Designing a minibinder for a TonB-dependent receptor plug domain

The target was the TonB-dependent receptor plug domain-containing protein from Portibacter lacus.

Target sequence: MNPEPSVDLVGHLRKFSGVRINGQGRSAQVFIRSQNKGESKVAFFVDGKQMYSFADTYVLVSGTKLEYIEVLKDPGDVAFYGVRGSEGVINIKTR

Starting binder: HPSSSITFRIDLGGPLVKITVRFTTPKGTRELEVFLAESDVTAELFELLEEEAEALMAELEAAQ

Predicted starting complex, target first:
């Protein structure tokens, strides 16, 4: 059966190369660049504000329309966001 | 050499989806952009765009 015409945040993120997701909905776990070795910690930003968790991010985004999603994997980009120790950044802009 | 940078962005605000792959090497920064209907956005497409970007990065690095 074909999917619904709208795609939730997990559906969008699953398409990015290097992004792996366990689970679904607000309970999903999102990983970047660690599919071969171990767990990674991903930092989420929505409209410039760092989110406490993926669950908070998922819920917030579900009530908005998305402008864009960026996935940043490099240490320099991660450091720019001030989130040392994170394996990557997912930056979301709503409209 | 894994130090090169690749950033993926999907823009959802317009009538078509825009996917941007930006890659940076010591030789410079390049972008690939595609416009498509949301129904055509797939994980396979992202993998193909990443492969293309990596090939271009390798060619750019090898141009010396």
């Amino acid at each position: 059966m074909n999917p619904e015409p709208s795609v939730d945040l997990v559906g969008h993120l699953r398409k990015f190369s290097g992004v792996r997701i366990n689970g679904q909905g607000r309970s999903a776990q999102v990983f970047i660049r660690s599919q071969n070795k171990g767990e990674s910690k991903v930092a989420f930003f929505v409209d410039g504000k760092q989110m406490y968790s993926f669950a908070d991010t998922y819920v917030l985004v579900s009530g908005t329309k998305l402008e864009y999603i960026e996935v940043l994997k490099d240490p320099g980009d991660v450091a720019f966001y001030g989130v040392r120790g994170s394996e990557g950044v997912i930056n979301i802009k709503t409209r | 050499h894994p130090s090169s940078s690749i950033t993926f962005r999907i823009d959802l605000g317009g009538p078509l989806v825009k996917i941007t792959v930006r890659f940076t090497t010591p030789k410079g920064t390049r972008e690939l952009e595609v416009f498509l209907a949301e129904s055509d956005v797939t994980a396979e497409l992202f993998e193909l765009l990443e492969e293309e970007a990596e090939a271009l990065m390798a060619e750019l690095e090898a141009a010396q």

All structures and outcomes here were computed, and none was measured in an experiment.

The first design made the swap L12Q in a binder loop, where the leucine lay against target H12 and L66 and formed a backbone hydrogen bond with E67. It was predicted to bind far more weakly than the starting binder, which remained the template for further swaps. No reliable bound arrangement emerged, suggesting that a polar amide could not replace leucine's hydrophobic contacts.

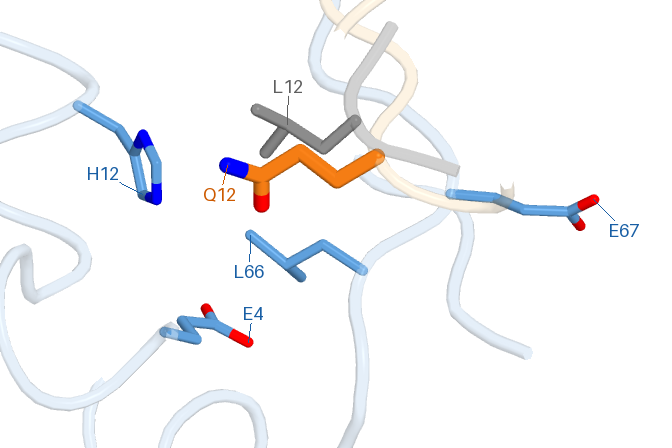
L12Q near target E4, H12, L66 and E67, with the old side chain gray, the new one orange and target residues blue. Throughout, dashed lines are the polar contacts of just the one model drawn; the discussion ignores those that don't recur across predictions.

I10V/L12A shortened that leucine together with I10, which sat in the binder's first strand, touching target F16 and I69 and pairing with the I69 backbone. Computed binding went down steeply, and the binder could not be placed with confidence. Lost hydrophobic bulk was a likely cause, though this design could not separate the swaps.

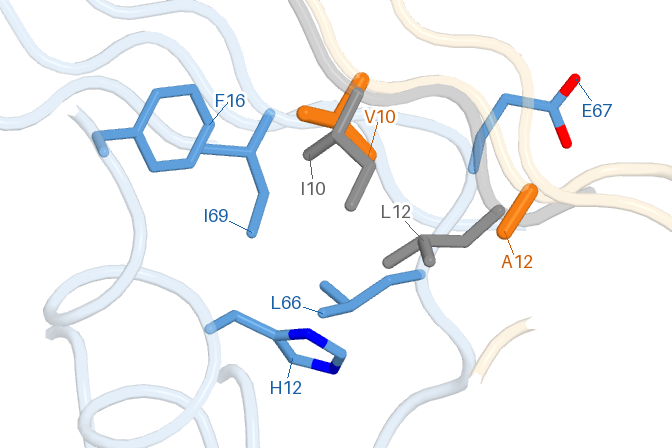
I10V/L12A overlaid on the template's pose, with target H12, F16, L66, E67 and I69.

D11E lengthened an acidic strand residue that only grazed target E67 and Y68. Predicted binding was essentially unchanged, so the template stayed. The glutamate rested on Y68 and binder T7 gained contact with target L72, with no evident benefit.

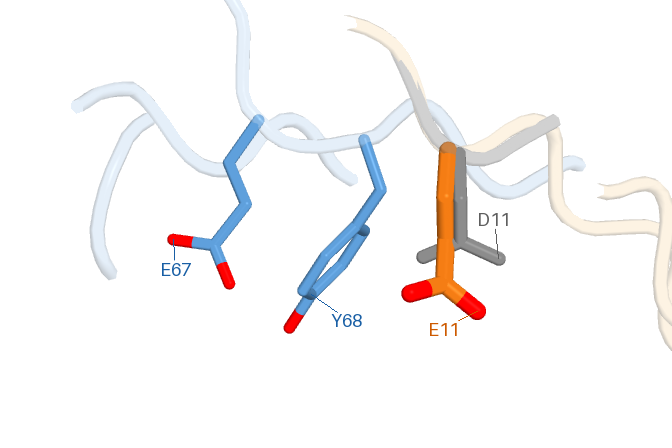
D11E beside target E67 and Y68.

F8L replaced a strand phenylalanine that contacted target F16, S17 and K73 and paired with the V71 backbone. This design was predicted to bind more tightly and became the template. Leucine kept all but the S17 contact. Binder E38 and A43 gained backbone hydrogen bonds with target K15, while A43 lost its packing on K15 and binder I10 its packing on target I69. The smaller side chain may have let the binder settle more comfortably.

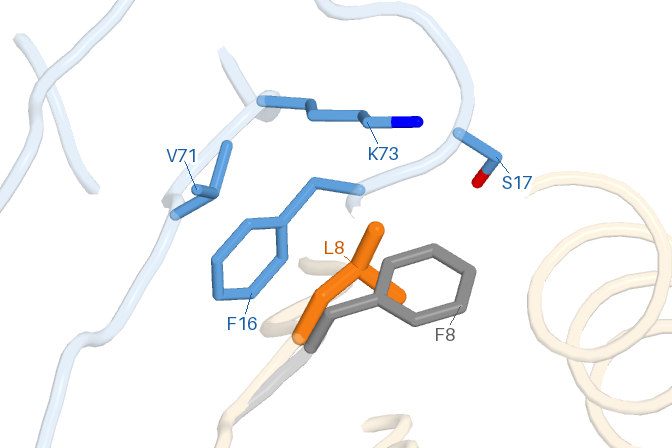
F8L among target F16, S17, V71 and K73.

Next came I10V alone, trimming the isoleucine that lay on target F16 and paired with I69. It came out far behind in the prediction and was dropped. Valine preserved both interactions, but binder L8 lost touch with target K73, and binder E38 lost hydrogen bonds to target H12 and K15. A side chain one carbon shorter apparently underfilled the site and unsettled its surroundings.

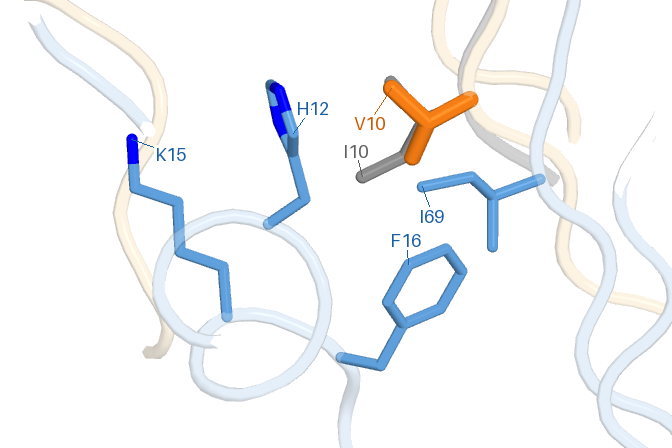
I10V with target H12, K15, F16 and I69.

T7I exchanged a strand threonine resting on target E70 and L72 for isoleucine. The prediction hardly moved, and threonine was retained. Isoleucine touched the same residues, so the threonine hydroxyl seemed dispensable and extra hydrophobicity unrewarded.

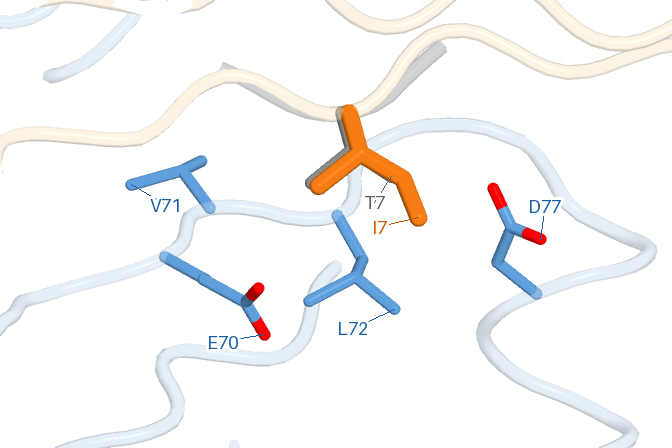
T7I near target E70, V71, L72 and D77.

L12A was then tried by itself, cutting back the loop leucine that met target H12 and L66. The design was predicted to bind much worse and was discarded. It had no dependable docked structure. Taken with L12Q, this suggested that the position needed both size and hydrophobic character.

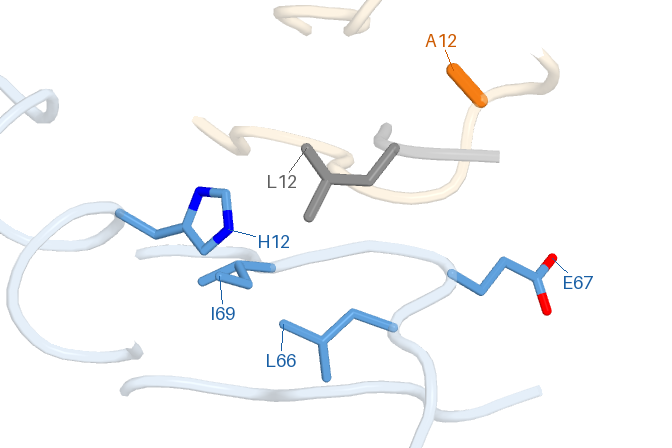
L12A overlaid on the template's pose, with target H12, L66, E67 and I69.

F46Y/E50D altered the binder's first helix. F46 lay against target K15, F16 and S17, while E50 hydrogen-bonded to S17 and formed a salt bridge with K73. Computed binding fell sharply, and neither swap was kept. The placement of the binder became uncertain. The added hydroxyl may have been hard to bury, or aspartate too short to reach its partners, or both.

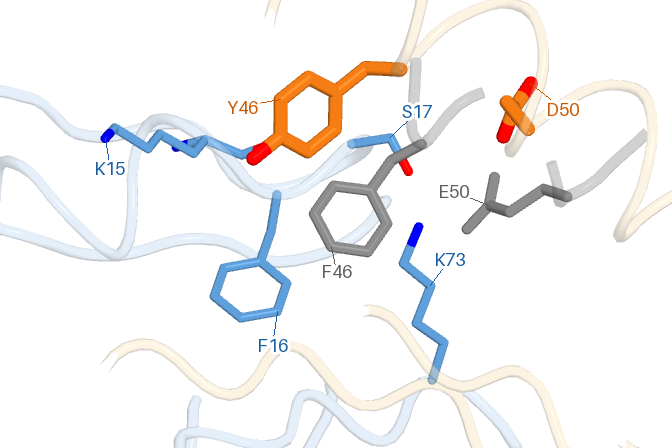
F46Y/E50D overlaid on the template's pose, with target K15, F16, S17 and K73.

L8I/E38I paired a strand swap with a loop swap. L8 touched target F16 and K73, and E38 made hydrogen bonds with target H12 and K15 plus a salt bridge to K15. The pair was predicted to bind far more weakly, leaving the template as it was. I8 kept F16 and the V71 backbone pairing but lost K73, and I38 merely brushed K15. Binder A43 also lost its bond to target K15, and binder F46 its contact with target S17. Isoleucine's branching at position 8 or the missing charge at 38 could each have been responsible.

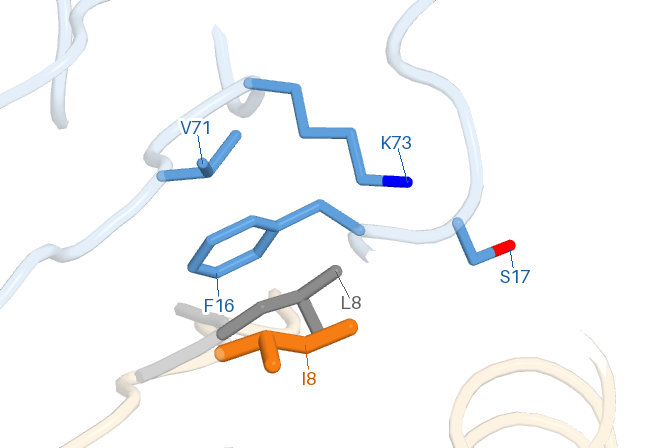
L8I with target F16, S17, V71 and K73.

A43P put proline at the start of the first helix, where alanine made a backbone hydrogen bond with target K15. It came out ahead in the prediction and was adopted as the template. Proline, which has no amide hydrogen, gave up that bond and packed against K15 instead. Its rigid ring often suits a helix's first turn and may have steadied this one.

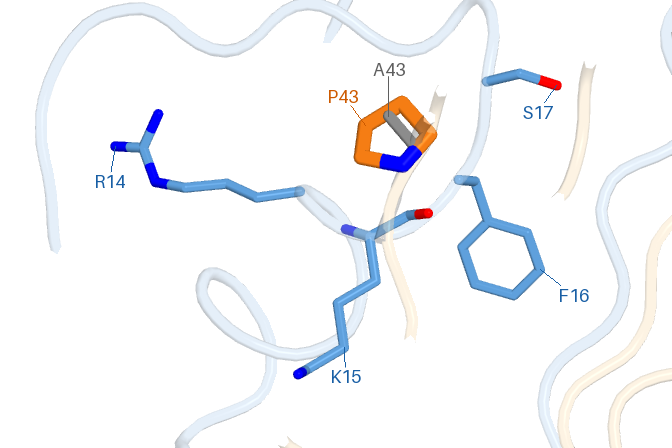
A43P beside target R14, K15, F16 and S17.

T42S removed a methyl group from the adjacent loop residue, which barely reached target K15. Computed binding held level, and the swap was left out. Serine was just as distant, so the methyl probably contributed little.

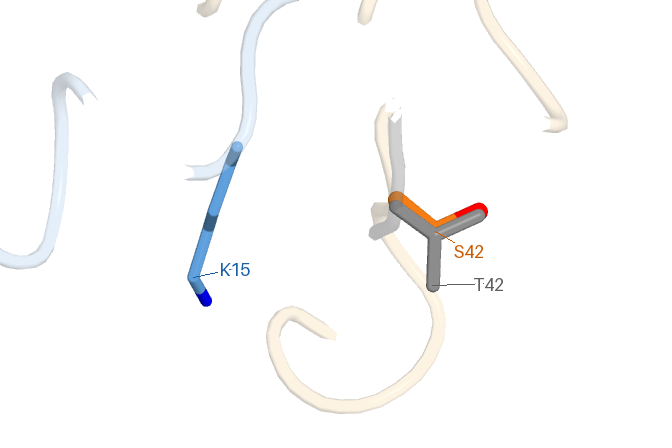
T42S near target K15.

S4H enlarged a residue near the binder's N-terminus that made only glancing contact with target D74. This design was predicted to bind about as well as the template and did not replace it. Histidine likewise only skimmed D74, consistent with a position at the rim of the interface.

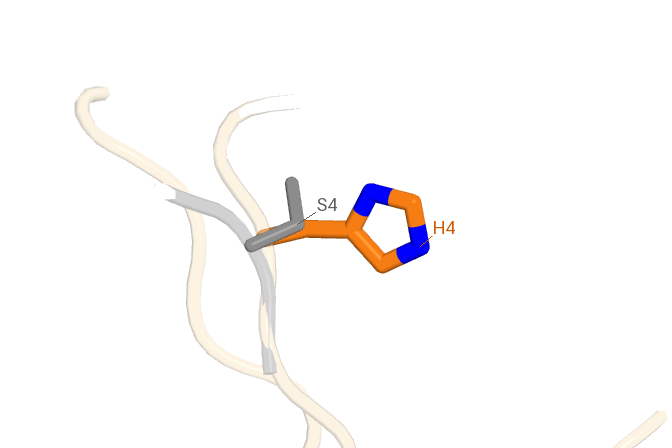
Close-up of S4H on the binder.

I6F/L12N changed strand residue I6, which made a backbone hydrogen bond to target D74, and the loop leucine lying on target H12 and L66. The design was predicted to bind worse and was set aside. The binder shifted, with F6 taking over the site at target F16, S17 and K73 and the V71 backbone pairing. Binder S3 and S5 gained contacts around target L72 and K73, but L8 and R9 lost some of theirs, and N12 had no lasting partner. The strand seemed to have slipped by two residues, perhaps because phenylalanine offered a new anchor as the leucine anchor was removed.

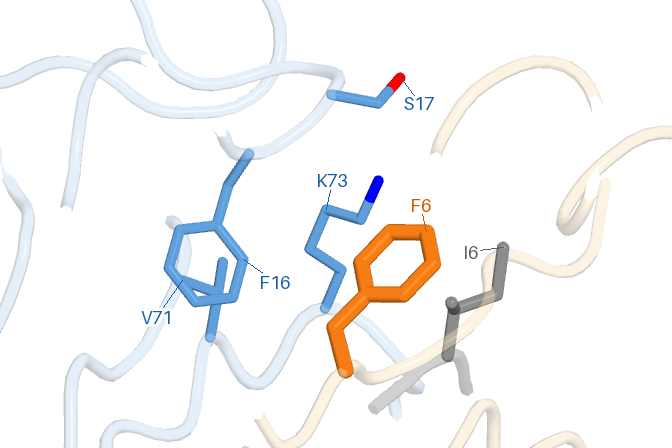
I6F with target F16, S17, V71 and K73, the template overlaid on the new pose.

H1N/R30G changed the binder's first residue and an arginine in its third strand, neither of which consistently touched the target. Computed binding went up, making this the template. The new residues also stayed clear of the target, so contacts did not explain the gain, and neither swap could be credited alone.

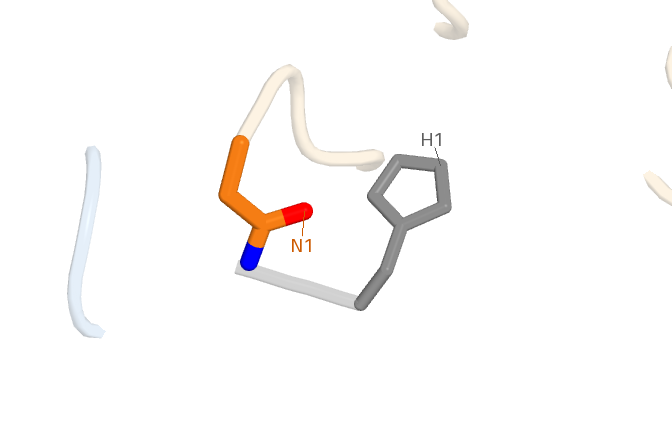
Close-up of H1N, with the earlier binder overlaid on the new pose.

R9F replaced a strand arginine that lay across target Y68 and E70 and formed a salt bridge with E70. The design came out behind in the prediction, and arginine stayed. Phenylalanine still touched both residues, and binder L12 and G13 gained backbone hydrogen bonds with target R95 and E67, respectively. Those gains probably could not offset the lost charge pairing.

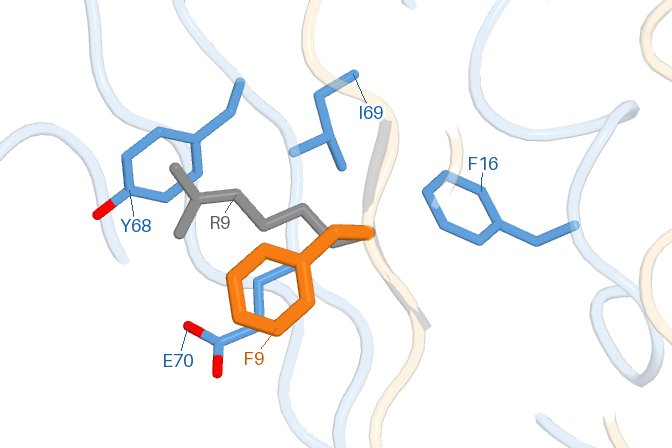
R9F with target F16, Y68, I69 and E70.

I10M gave a longer, flexible side chain to the position that rested on target F16 and paired with I69. Predicted binding stayed about the same, so the template was retained. Methionine kept those interactions and also reached target H12 and K15. Given the valine result, the site seemed to need a minimum of hydrophobic bulk without rewarding extra reach.

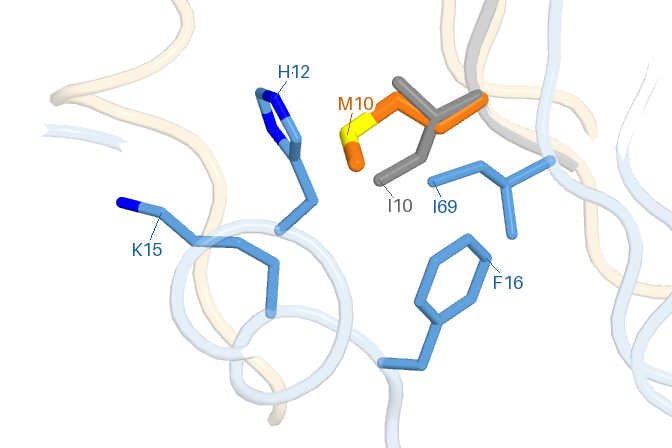
I10M among target H12, K15, F16 and I69.

The best design carried H1N/F8L/R30G/A43P. It was predicted to bind far better than the starting binder, with a confidently modelled interface.

Final binder: NPSSSITLRIDLGGPLVKITVRFTTPKGTGELEVFLAESDVTPELFELLEEEAEALMAELEAAQ

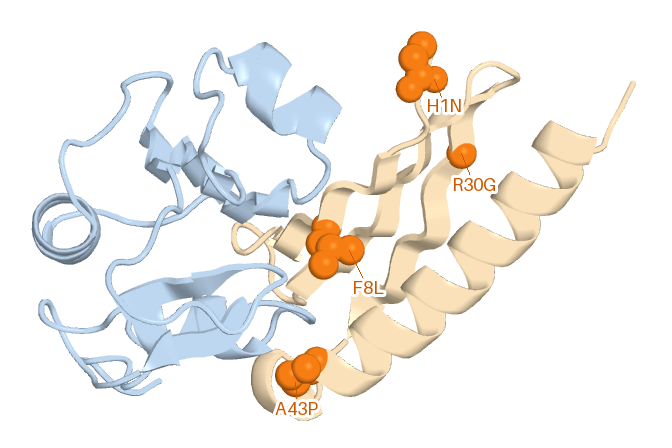
The final complex, with the target pale blue, the binder pale orange and side chains that differ from the start shown as orange spheres.

Overall, the predictions favored a binder strand paired with the target backbone at I69 and V71, extended by a loop bond to E67. Hydrophobic side chains anchored it: leucine at binder position 8 against target F16 and K73, isoleucine or methionine at 10 against F16, and leucine at 12 against H12 and L66. Arginine at binder position 9 complemented target E70, and proline at 43 suited the helix start beside target K15. Binder E38, F46 and E50 engaged target H12, K15, F16, S17 and K73 and appeared worth keeping, although they were only changed in double swaps.

The predictions argued against small or polar residues at binder position 12, valine at 10 and loss of the positive charge at 9. Isoleucine at 8 and phenylalanine at 6 were suspect but never tested alone, while the swaps tried at 4, 7, 11 and 42 made little difference.